The target is a DJ-1/PfpI domain-containing protein from Actinomycetes, possibly a single domain of it: MNTCYLTGGHGAMFDFGGTELAALTARFHDSGRIVSAVCHGPAALLNVTLAQGRPLLENRNVTGYSWPEEEAARREDAVPFDLQDALRKRGANYSHTAKPFQPYVAQYGSMIAGQNPASARPVAEAVVARRTT

The starting design is a 94-residue minibinder: SPYRRGRRVPAFDDAEAALAFLRDELEAVEGDEDAADWRAMLEALIYLVEEYAKSGEPFHVTFLINDPDDPSYTGIVLIVDPDDASPELRRLAR

Modelled complex:
Amino acid sequence: MNTCYLTGGHGAMFDFGGTELAALTARFHDSGRIVSAVCHGPAALLNVTLAQGRPLLENRNVTGYSWPEEEAARREDAVPFDLQDALRKRGANYSHTAKPFQPYVAQYGSMIAGQNPASARPVAEAVVARRTT
Amino acid sequence: SPYRRGRRVPAFDDAEAALAFLRDELEAVEGDEDAADWRAMLEALIYLVEEYAKSGEPFHVTFLINDPDDPSYTGIVLIVDPDDASPELRRLAR
């Protein structure tokens, strides 16, 4: 089963919002393929619209690099926006762990998100488990 | 501008080739204390490719890799897609 896995790194906050990646992601979602993202990779989901113009994120369970983690890493000024807030503004049901830097996976259908780099392997494991069902 | 420059879009039909590529990327940052997050990402991608390879299904994987000179900010897209997403990813590299 086809999979898109979007890693993070602060670069994602600058590069992943473009129309080409959004179209690829929408195509994967609309064809029932797995869309996965970890850390800052969920920035790629912010501008994805589905057929009919609805945001991909609307009412979906998701996670991504949290604002408390940006603060704990003292990287608030290294990113152009608050990812957690941006996900929520798109209508997502965003959640994160109480303690920073703990592994966490949020899954909604074929969409699988990991909060931080510690979540990268757990997301990959969830992708493998999903494609076998 | 550390990651819009130097984007690479390697693609592989062979799991061994994709793994060799990822393992070379991992080795290139060996001992770099600032690359821990990048190493975690690469290790997860290696795991994913290894598990897909076990299935025996048709295999095609494309990566989008931002500037390798600064691994602390990188973003990678892995695509396991027999339909070849490379044209879309190459447009992002522009």

The site has a strand at its centre and helices on either side. Binder residues 76 to 80 pair with the target strand and loop running from Thr3 to Thr7. On one side, the binder's second helix lies against the target's Tyr5 and its helix from Pro117 to Arg131. On the other, the binder's third helix covers the target's Glu20 to Arg27, and a binder loop reaches the target's His10 and Gly11.

All structures here are computed, and every verdict on binding is a prediction drawn from a modelled interface. Replacements are always in the binder, and each variant is compared with its parent, the best design up to that point.

The first variant is p.Ala17Asp+p.Ile79Val. Ala17, in the first helix, has no lasting contact with the target, while Ile79, on the pairing strand, rests against the target's Cys4, Leu24 and Phe28. Carrying both, the binder is improved in predicted binding and becomes the parent. Asp17 also stays clear of the target, and Val79 keeps Leu24 and Phe28 but lets go of Cys4. Binder Tyr73 gains a hydrogen bond to target Asp15. A smaller β-branched residue may seat the strand more comfortably, though neither replacement can be credited alone.

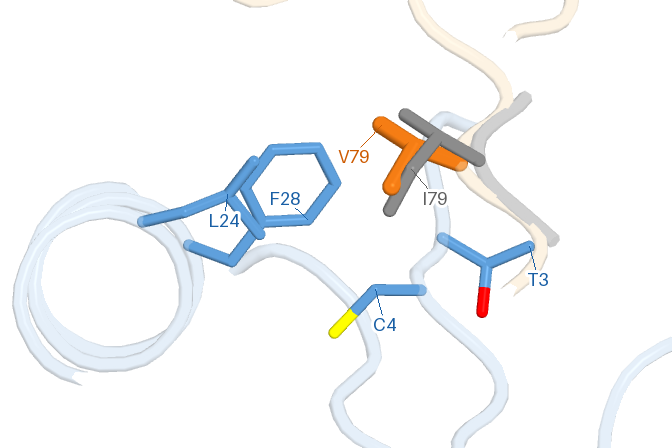
p.Ile79Val beside target Cys4, Leu24 and Phe28, with the old side chain gray, the new one orange and target residues blue. Throughout, dashed lines are the polar contacts of just the one model drawn; the text counts only contacts that most of the models share.

Next is p.Met41His+p.Ser72Ala. Met41, in the second helix, lies among the target's Thr7, Val38, Cys39 and Pro117, and loop residue Ser72 makes a backbone hydrogen bond to target His10. The pair is predicted to leave binding about as it is, so the parent stays. His41 retains the methionine's partners and adds Gly8, while Ala72 bonds to His10 through the main chain. Apparently histidine can fill this space, and the serine hydroxyl is dispensable.

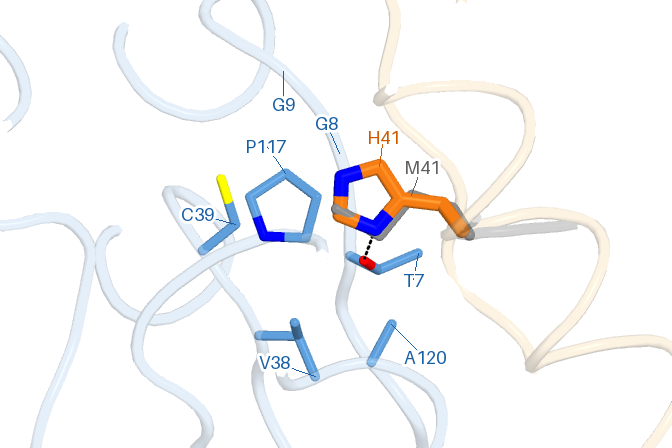
p.Met41His among target Thr7, Gly8, Val38, Cys39 and Pro117.

In p.Asp37Tyr, the residue replaced sits earlier in the same helix and touches the target's Pro117. The modelled complex forms about as readily, and the parent is kept. The tyrosine spreads over the target's Gly8, Gly9, Cys39 and Pro117 and hydrogen bonds to the Gly9 backbone. The neighbouring binder loop, however, loses its hydrogen bonds from Ser72 to target His10 and from Tyr73 to target Asp15, which may cancel the gain.

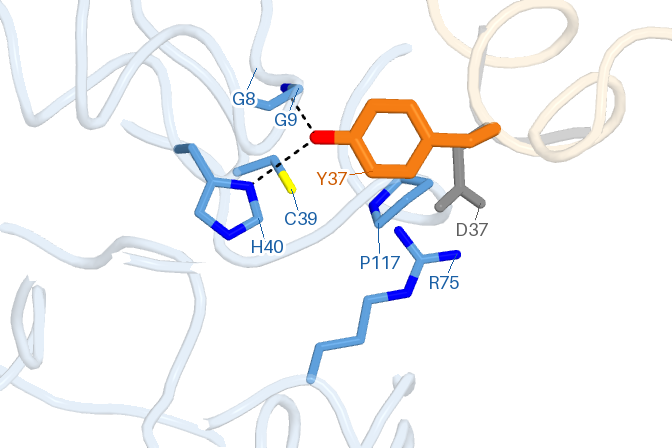
p.Asp37Tyr near target Gly8, Gly9, Cys39 and Pro117.

p.Ser86Asp alters the loop just before the third helix, where the serine only grazes the target's Leu24 and Arg27. This is likely a poorer binder than the parent, and it is dropped. Asp86 does form a salt bridge with Arg27, but binder Tyr73 loses contact with target Asp15. Another carboxylate may crowd a binder segment that is already acidic, or the serine may be better at capping the helix.

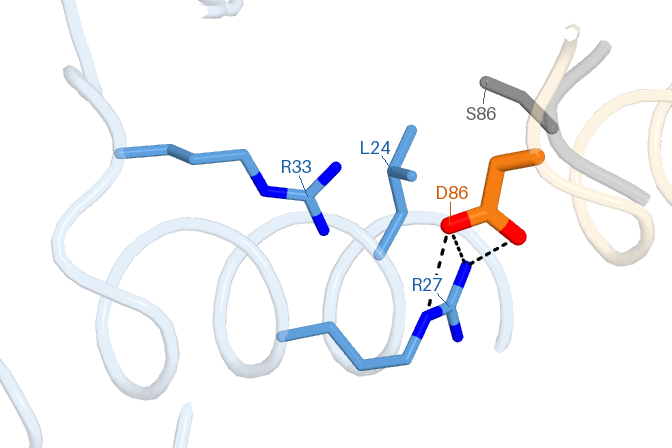
p.Ser86Asp with target Leu24, Arg27 and Arg33.

p.Glu51Asp shortens an acid late in the second helix, where the glutamate leans on the target's Val128. Following this replacement, the binder is expected to hold the target more tightly, and it becomes the parent. Asp51 keeps Val128 and forms a salt bridge with target Arg131. That arginine also gains a hydrogen bond from binder Tyr52, while losing one from Ser55. The shorter side chain probably places its charge where the arginine can meet acid and tyrosine together.

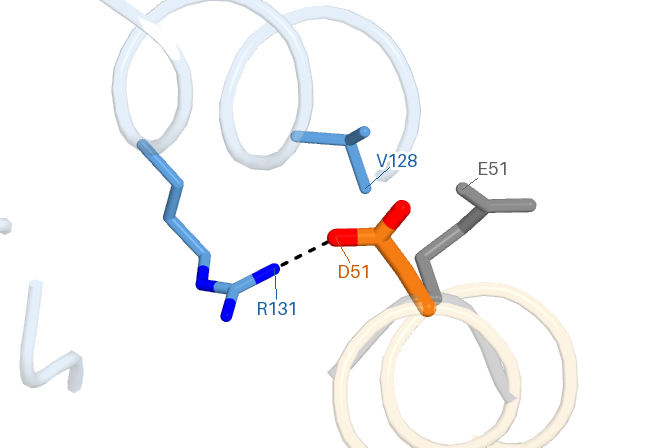
p.Glu51Asp beside target Val128 and Arg131.

p.Ile76Leu+p.Val80Leu changes both ends of the pairing strand. Ile76 touches and hydrogen bonds to the target's Thr7, and Val80 pairs with the backbone of target Thr3. With these leucines, predicted binding is impaired and the variant is set aside. Both positions lose their backbone hydrogen bonds and now only skim the target. β-branched residues favour an extended chain, so removing them plausibly loosens the pairing, though either could be chiefly responsible.

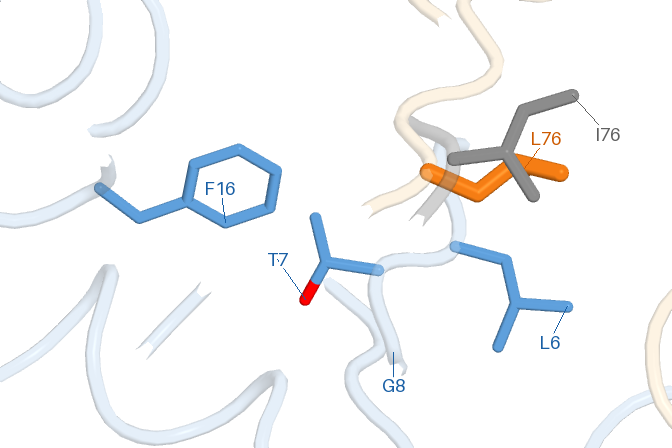
p.Ile76Leu next to target Leu6, Thr7 and Phe16.

In p.Leu64Gln+p.Leu92Ile, the first leucine, on the binder's first strand, touches target Phe16, and the second, in the third helix, touches target Glu20. The predicted effect is to weaken binding, so the parent stands. Ile92 still reaches Glu20, but Gln64 makes no lasting contact, and binder Asn66 also leaves Phe16. Losing nonpolar cover for that ring is a reasonable explanation, although isoleucine's poorer fit to a helix could contribute.

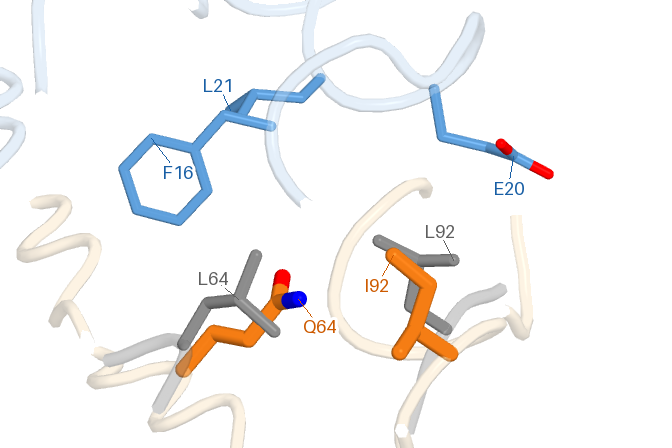
p.Leu64Gln and p.Leu92Ile with target Phe16, Glu20 and Leu21.

p.Glu57Arg reverses a charge in the loop after the second helix, where the parent's glutamate forms a salt bridge with target Arg131. In the model the complex forms less readily, and the replacement is not kept. Arg57 lies against target Met1 instead, and the hydrogen bond from binder Tyr52 to Arg131 disappears. The likely cost is the loss of an acid that helps hold the target's arginine in place.

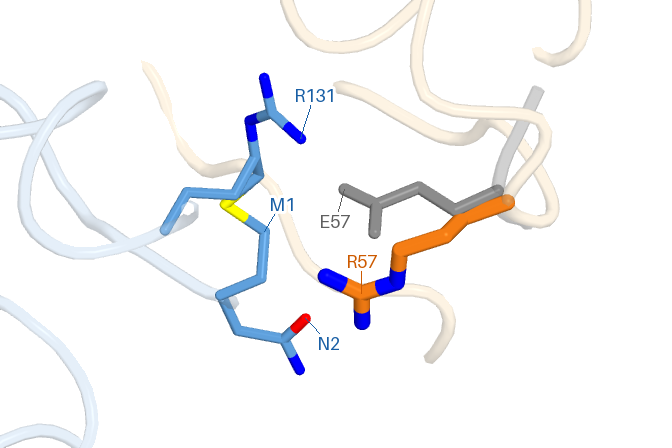
p.Glu57Arg with target Met1, Asn2 and Arg131.

p.Leu45Ile+p.Tyr52Ala falls within the second helix. Leu45 touches target Tyr5, while Tyr52 rests against target Thr3 and Arg131 and hydrogen bonds to both Arg131 and the Met1 backbone. The result is likely a weaker binder than the parent and is discarded. Ile45 preserves the Tyr5 contact, but Ala52 has no stable partner. The tyrosine, which bridged the target's N-terminus and its last helix, is the more probable loss, though it is not tested alone.

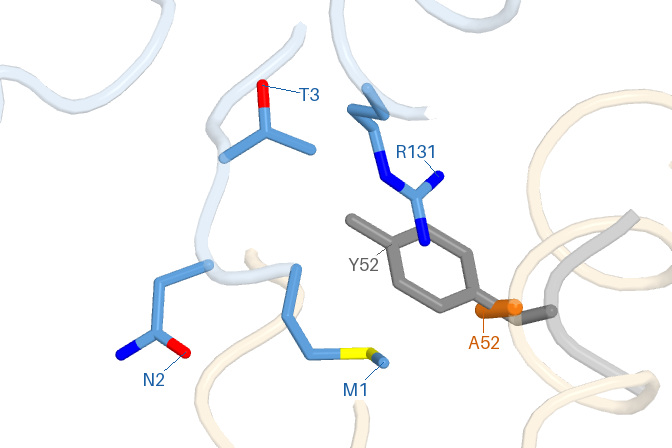
p.Tyr52Ala facing target Met1, Thr3 and Arg131.

p.Ala44Gly removes a methyl group that sits against the target's Ala120, midway along the second helix. Afterwards the binder is expected to bind less tightly, and the alanine stays. Gly44 scarcely reaches the target's Ala120, Arg121 or Ala124, and new contacts from the binder's N-terminus do not compensate. Glycine probably leaves a small gap between the helices while making the binder's own helix less stable.

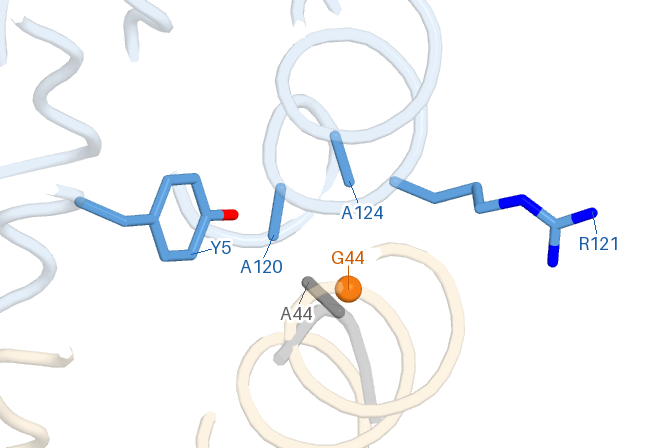
p.Ala44Gly opposite target Ala120, Arg121 and Ala124.

p.Glu57Leu returns to the glutamate that pairs with target Arg131, this time with an uncharged side chain. Carrying it, the binder is impaired in modelled binding, and the parent is retained. Leu57 only brushes the arginine, and binder Tyr52 loses its hold on it too. Since leucine and arginine both fall short here, the missing negative charge explains the results better than repulsion alone.

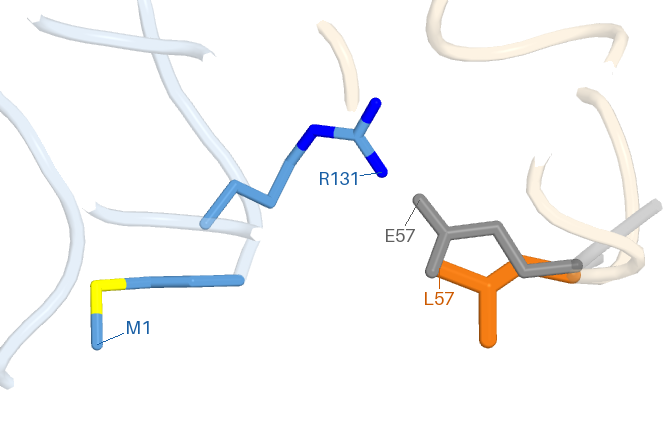
p.Glu57Leu near target Met1 and Arg131.

Then comes p.Tyr73Ser+p.Val80His. Tyr73 covers the target's His10, Gly11, Phe14 and Asp15, hydrogen bonding to Asp15 and the Gly11 backbone, while Val80 pairs with target Thr3. Together the replacements are predicted to weaken binding, and neither is carried forward. Both backbone bonds survive, but Ser73 loses all of the ring's contacts. That lost surface seems the main cost, although histidine may also suit the strand less well than valine.

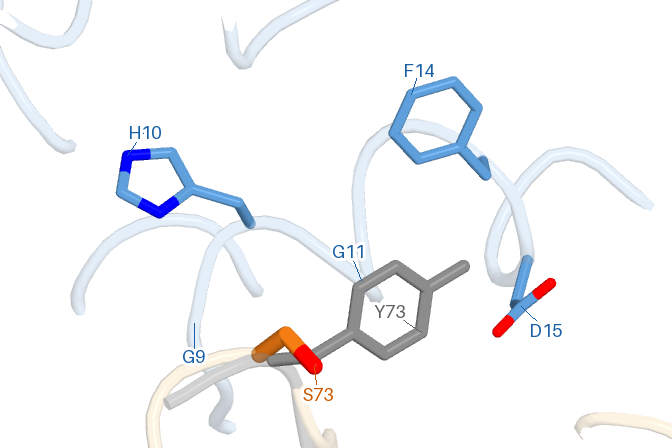
p.Tyr73Ser beside target His10, Gly11, Phe14 and Asp15.

In p.Asp37Asn+p.Val77Trp, the aspartate touches target Pro117, and the valine points from the pairing strand into the target's Leu6, Phe16 and Leu21. The computed complex forms far less readily, and the variant is rejected. Asn37 keeps Pro117. Trp77 keeps Leu6 and Leu21 but loses Phe16, as do binder Leu64 and Asn66. Given that position 37 accepted tyrosine, the likelier cause is an indole too large for this hydrophobic cluster.

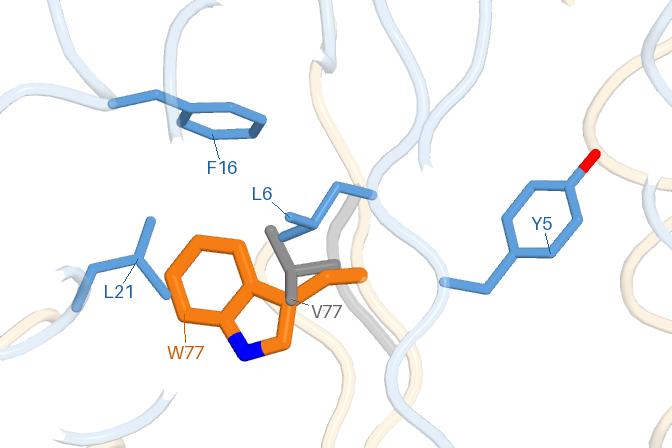
p.Val77Trp among target Leu6, Phe16 and Leu21.

p.Gly75Thr adds a side chain just before the pairing strand, where the glycine lightly touches the target's Thr7, Gly8, Gly9 and Phe16. This binder is likely on par with the parent, which stays. Thr75 settles against the target's Gly8, Gly11, Ala12 and Phe16, while binder Leu64 and Asn66 lose Phe16. There seems to be room for threonine, but it may merely exchange one set of contacts for another.

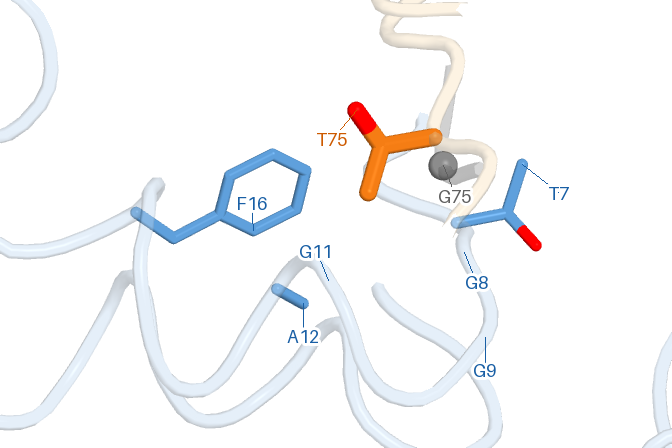
p.Gly75Thr with target Gly8, Gly11, Ala12 and Phe16.

p.Pro87Glu replaces the proline at the start of the third helix, which makes only glancing contact with target Arg27. The binder is then expected to grip the target less tightly, so the proline is kept. Glu87 finds no lasting partner and the other contacts are unchanged, so they do not explain the result. Proline may help by fixing the start of the helix.

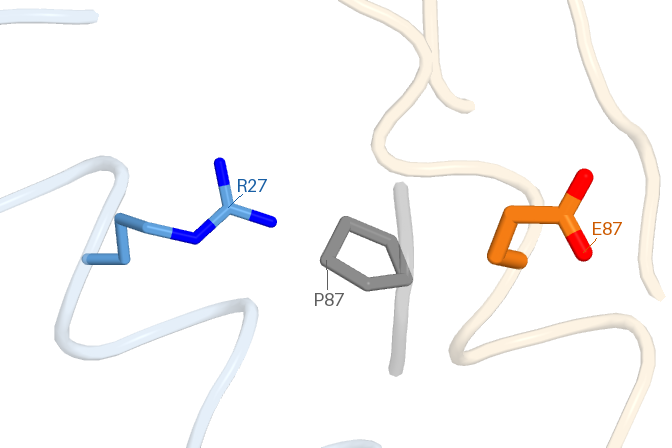
p.Pro87Glu near target Arg27.

p.Met41Thr+p.Val80Gln revisits the methionine lying among target Thr7, Val38, Cys39 and Pro117, along with the valine paired to target Thr3. With both, predicted binding is impaired and the parent remains. Gln80 holds the backbone bond and touches Thr3, but Thr41 reaches only Thr7, and binder Tyr52 loses its hydrogen bonds to the target. Threonine may be too short for a space that methionine and histidine fill, though the glutamine could share the blame.

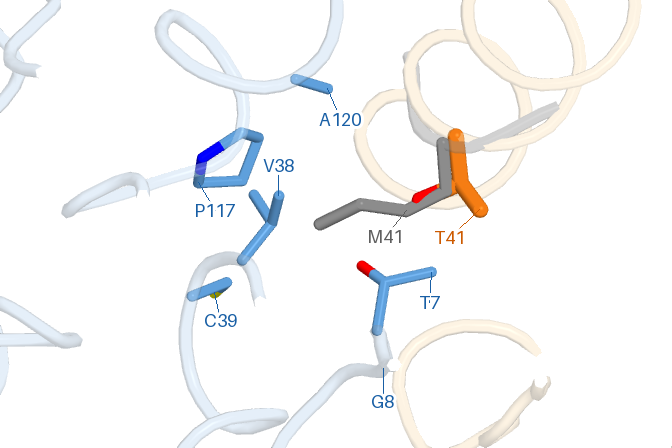
p.Met41Thr with target Thr7, Val38, Cys39 and Pro117.

In p.Asp37Gln+p.Thr74Pro, the aspartate touches target Pro117 and the threonine makes a main-chain hydrogen bond with target Gly9. The modelled effect is to weaken binding, and the pair is not adopted. Both contacts persist, but binder Ser72 loses its bond to target His10, and binder Leu64 and Asn66 leave target Phe16. Proline may constrain the loop unfavourably, but similar losses occur in variants that match the parent, so the cause is uncertain.

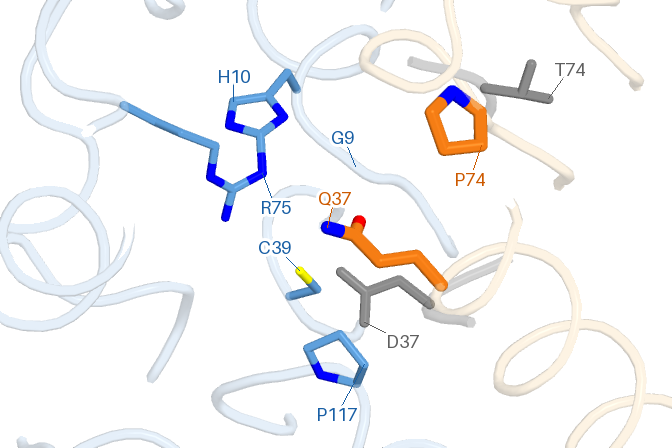
p.Asp37Gln and p.Thr74Pro with target Gly9, His10, Cys39 and Pro117.

The best design overall carries p.Ala17Asp+p.Glu51Asp+p.Ile79Val. It is predicted to bind better than the starting design, and its interface is modelled with confidence.

Its sequence is: SPYRRGRRVPAFDDAEDALAFLRDELEAVEGDEDAADWRAMLEALIYLVEDYAKSGEPFHVTFLINDPDDPSYTGIVLVVDPDDASPELRRLAR

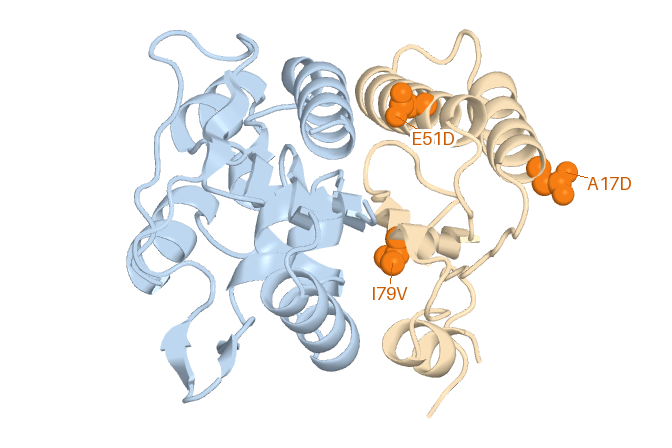
The final complex, with the target pale blue, the binder pale orange and the side chains that differ from the start as orange spheres.

Against this target, the predictions favour a binder strand paired along the target's Thr3 to Thr7, with compact β-branched residues at binder positions 76, 77, 79 and 80. Val77 fits the target's Leu6, Phe16 and Leu21, with Leu64 helping to cover Phe16, and Val79 meets target Leu24 and Phe28. Every variant that replaces Val80 is predicted to be poorer, though each carries another replacement too.

The clearest single-replacement evidence concerns target Arg131, where the predictions favour a short acid at binder position 51 and an acid at 57, with Tyr52 alongside. They also favour alanine at 44 against target Ala120 and the native Ser86 and Pro87 leading into the third helix. Paired replacements suggest a side chain with the reach of methionine or histidine at 41, and an aromatic ring at 73 over the target's His10 to Asp15.

The models argue against great bulk at 77, glycine at 44, loss of the charge at 57 and extra acids at 86 or 87 near target Arg27. Tyrosine at 37 and threonine at 75 are tolerated, but their added contacts bring no predicted gain.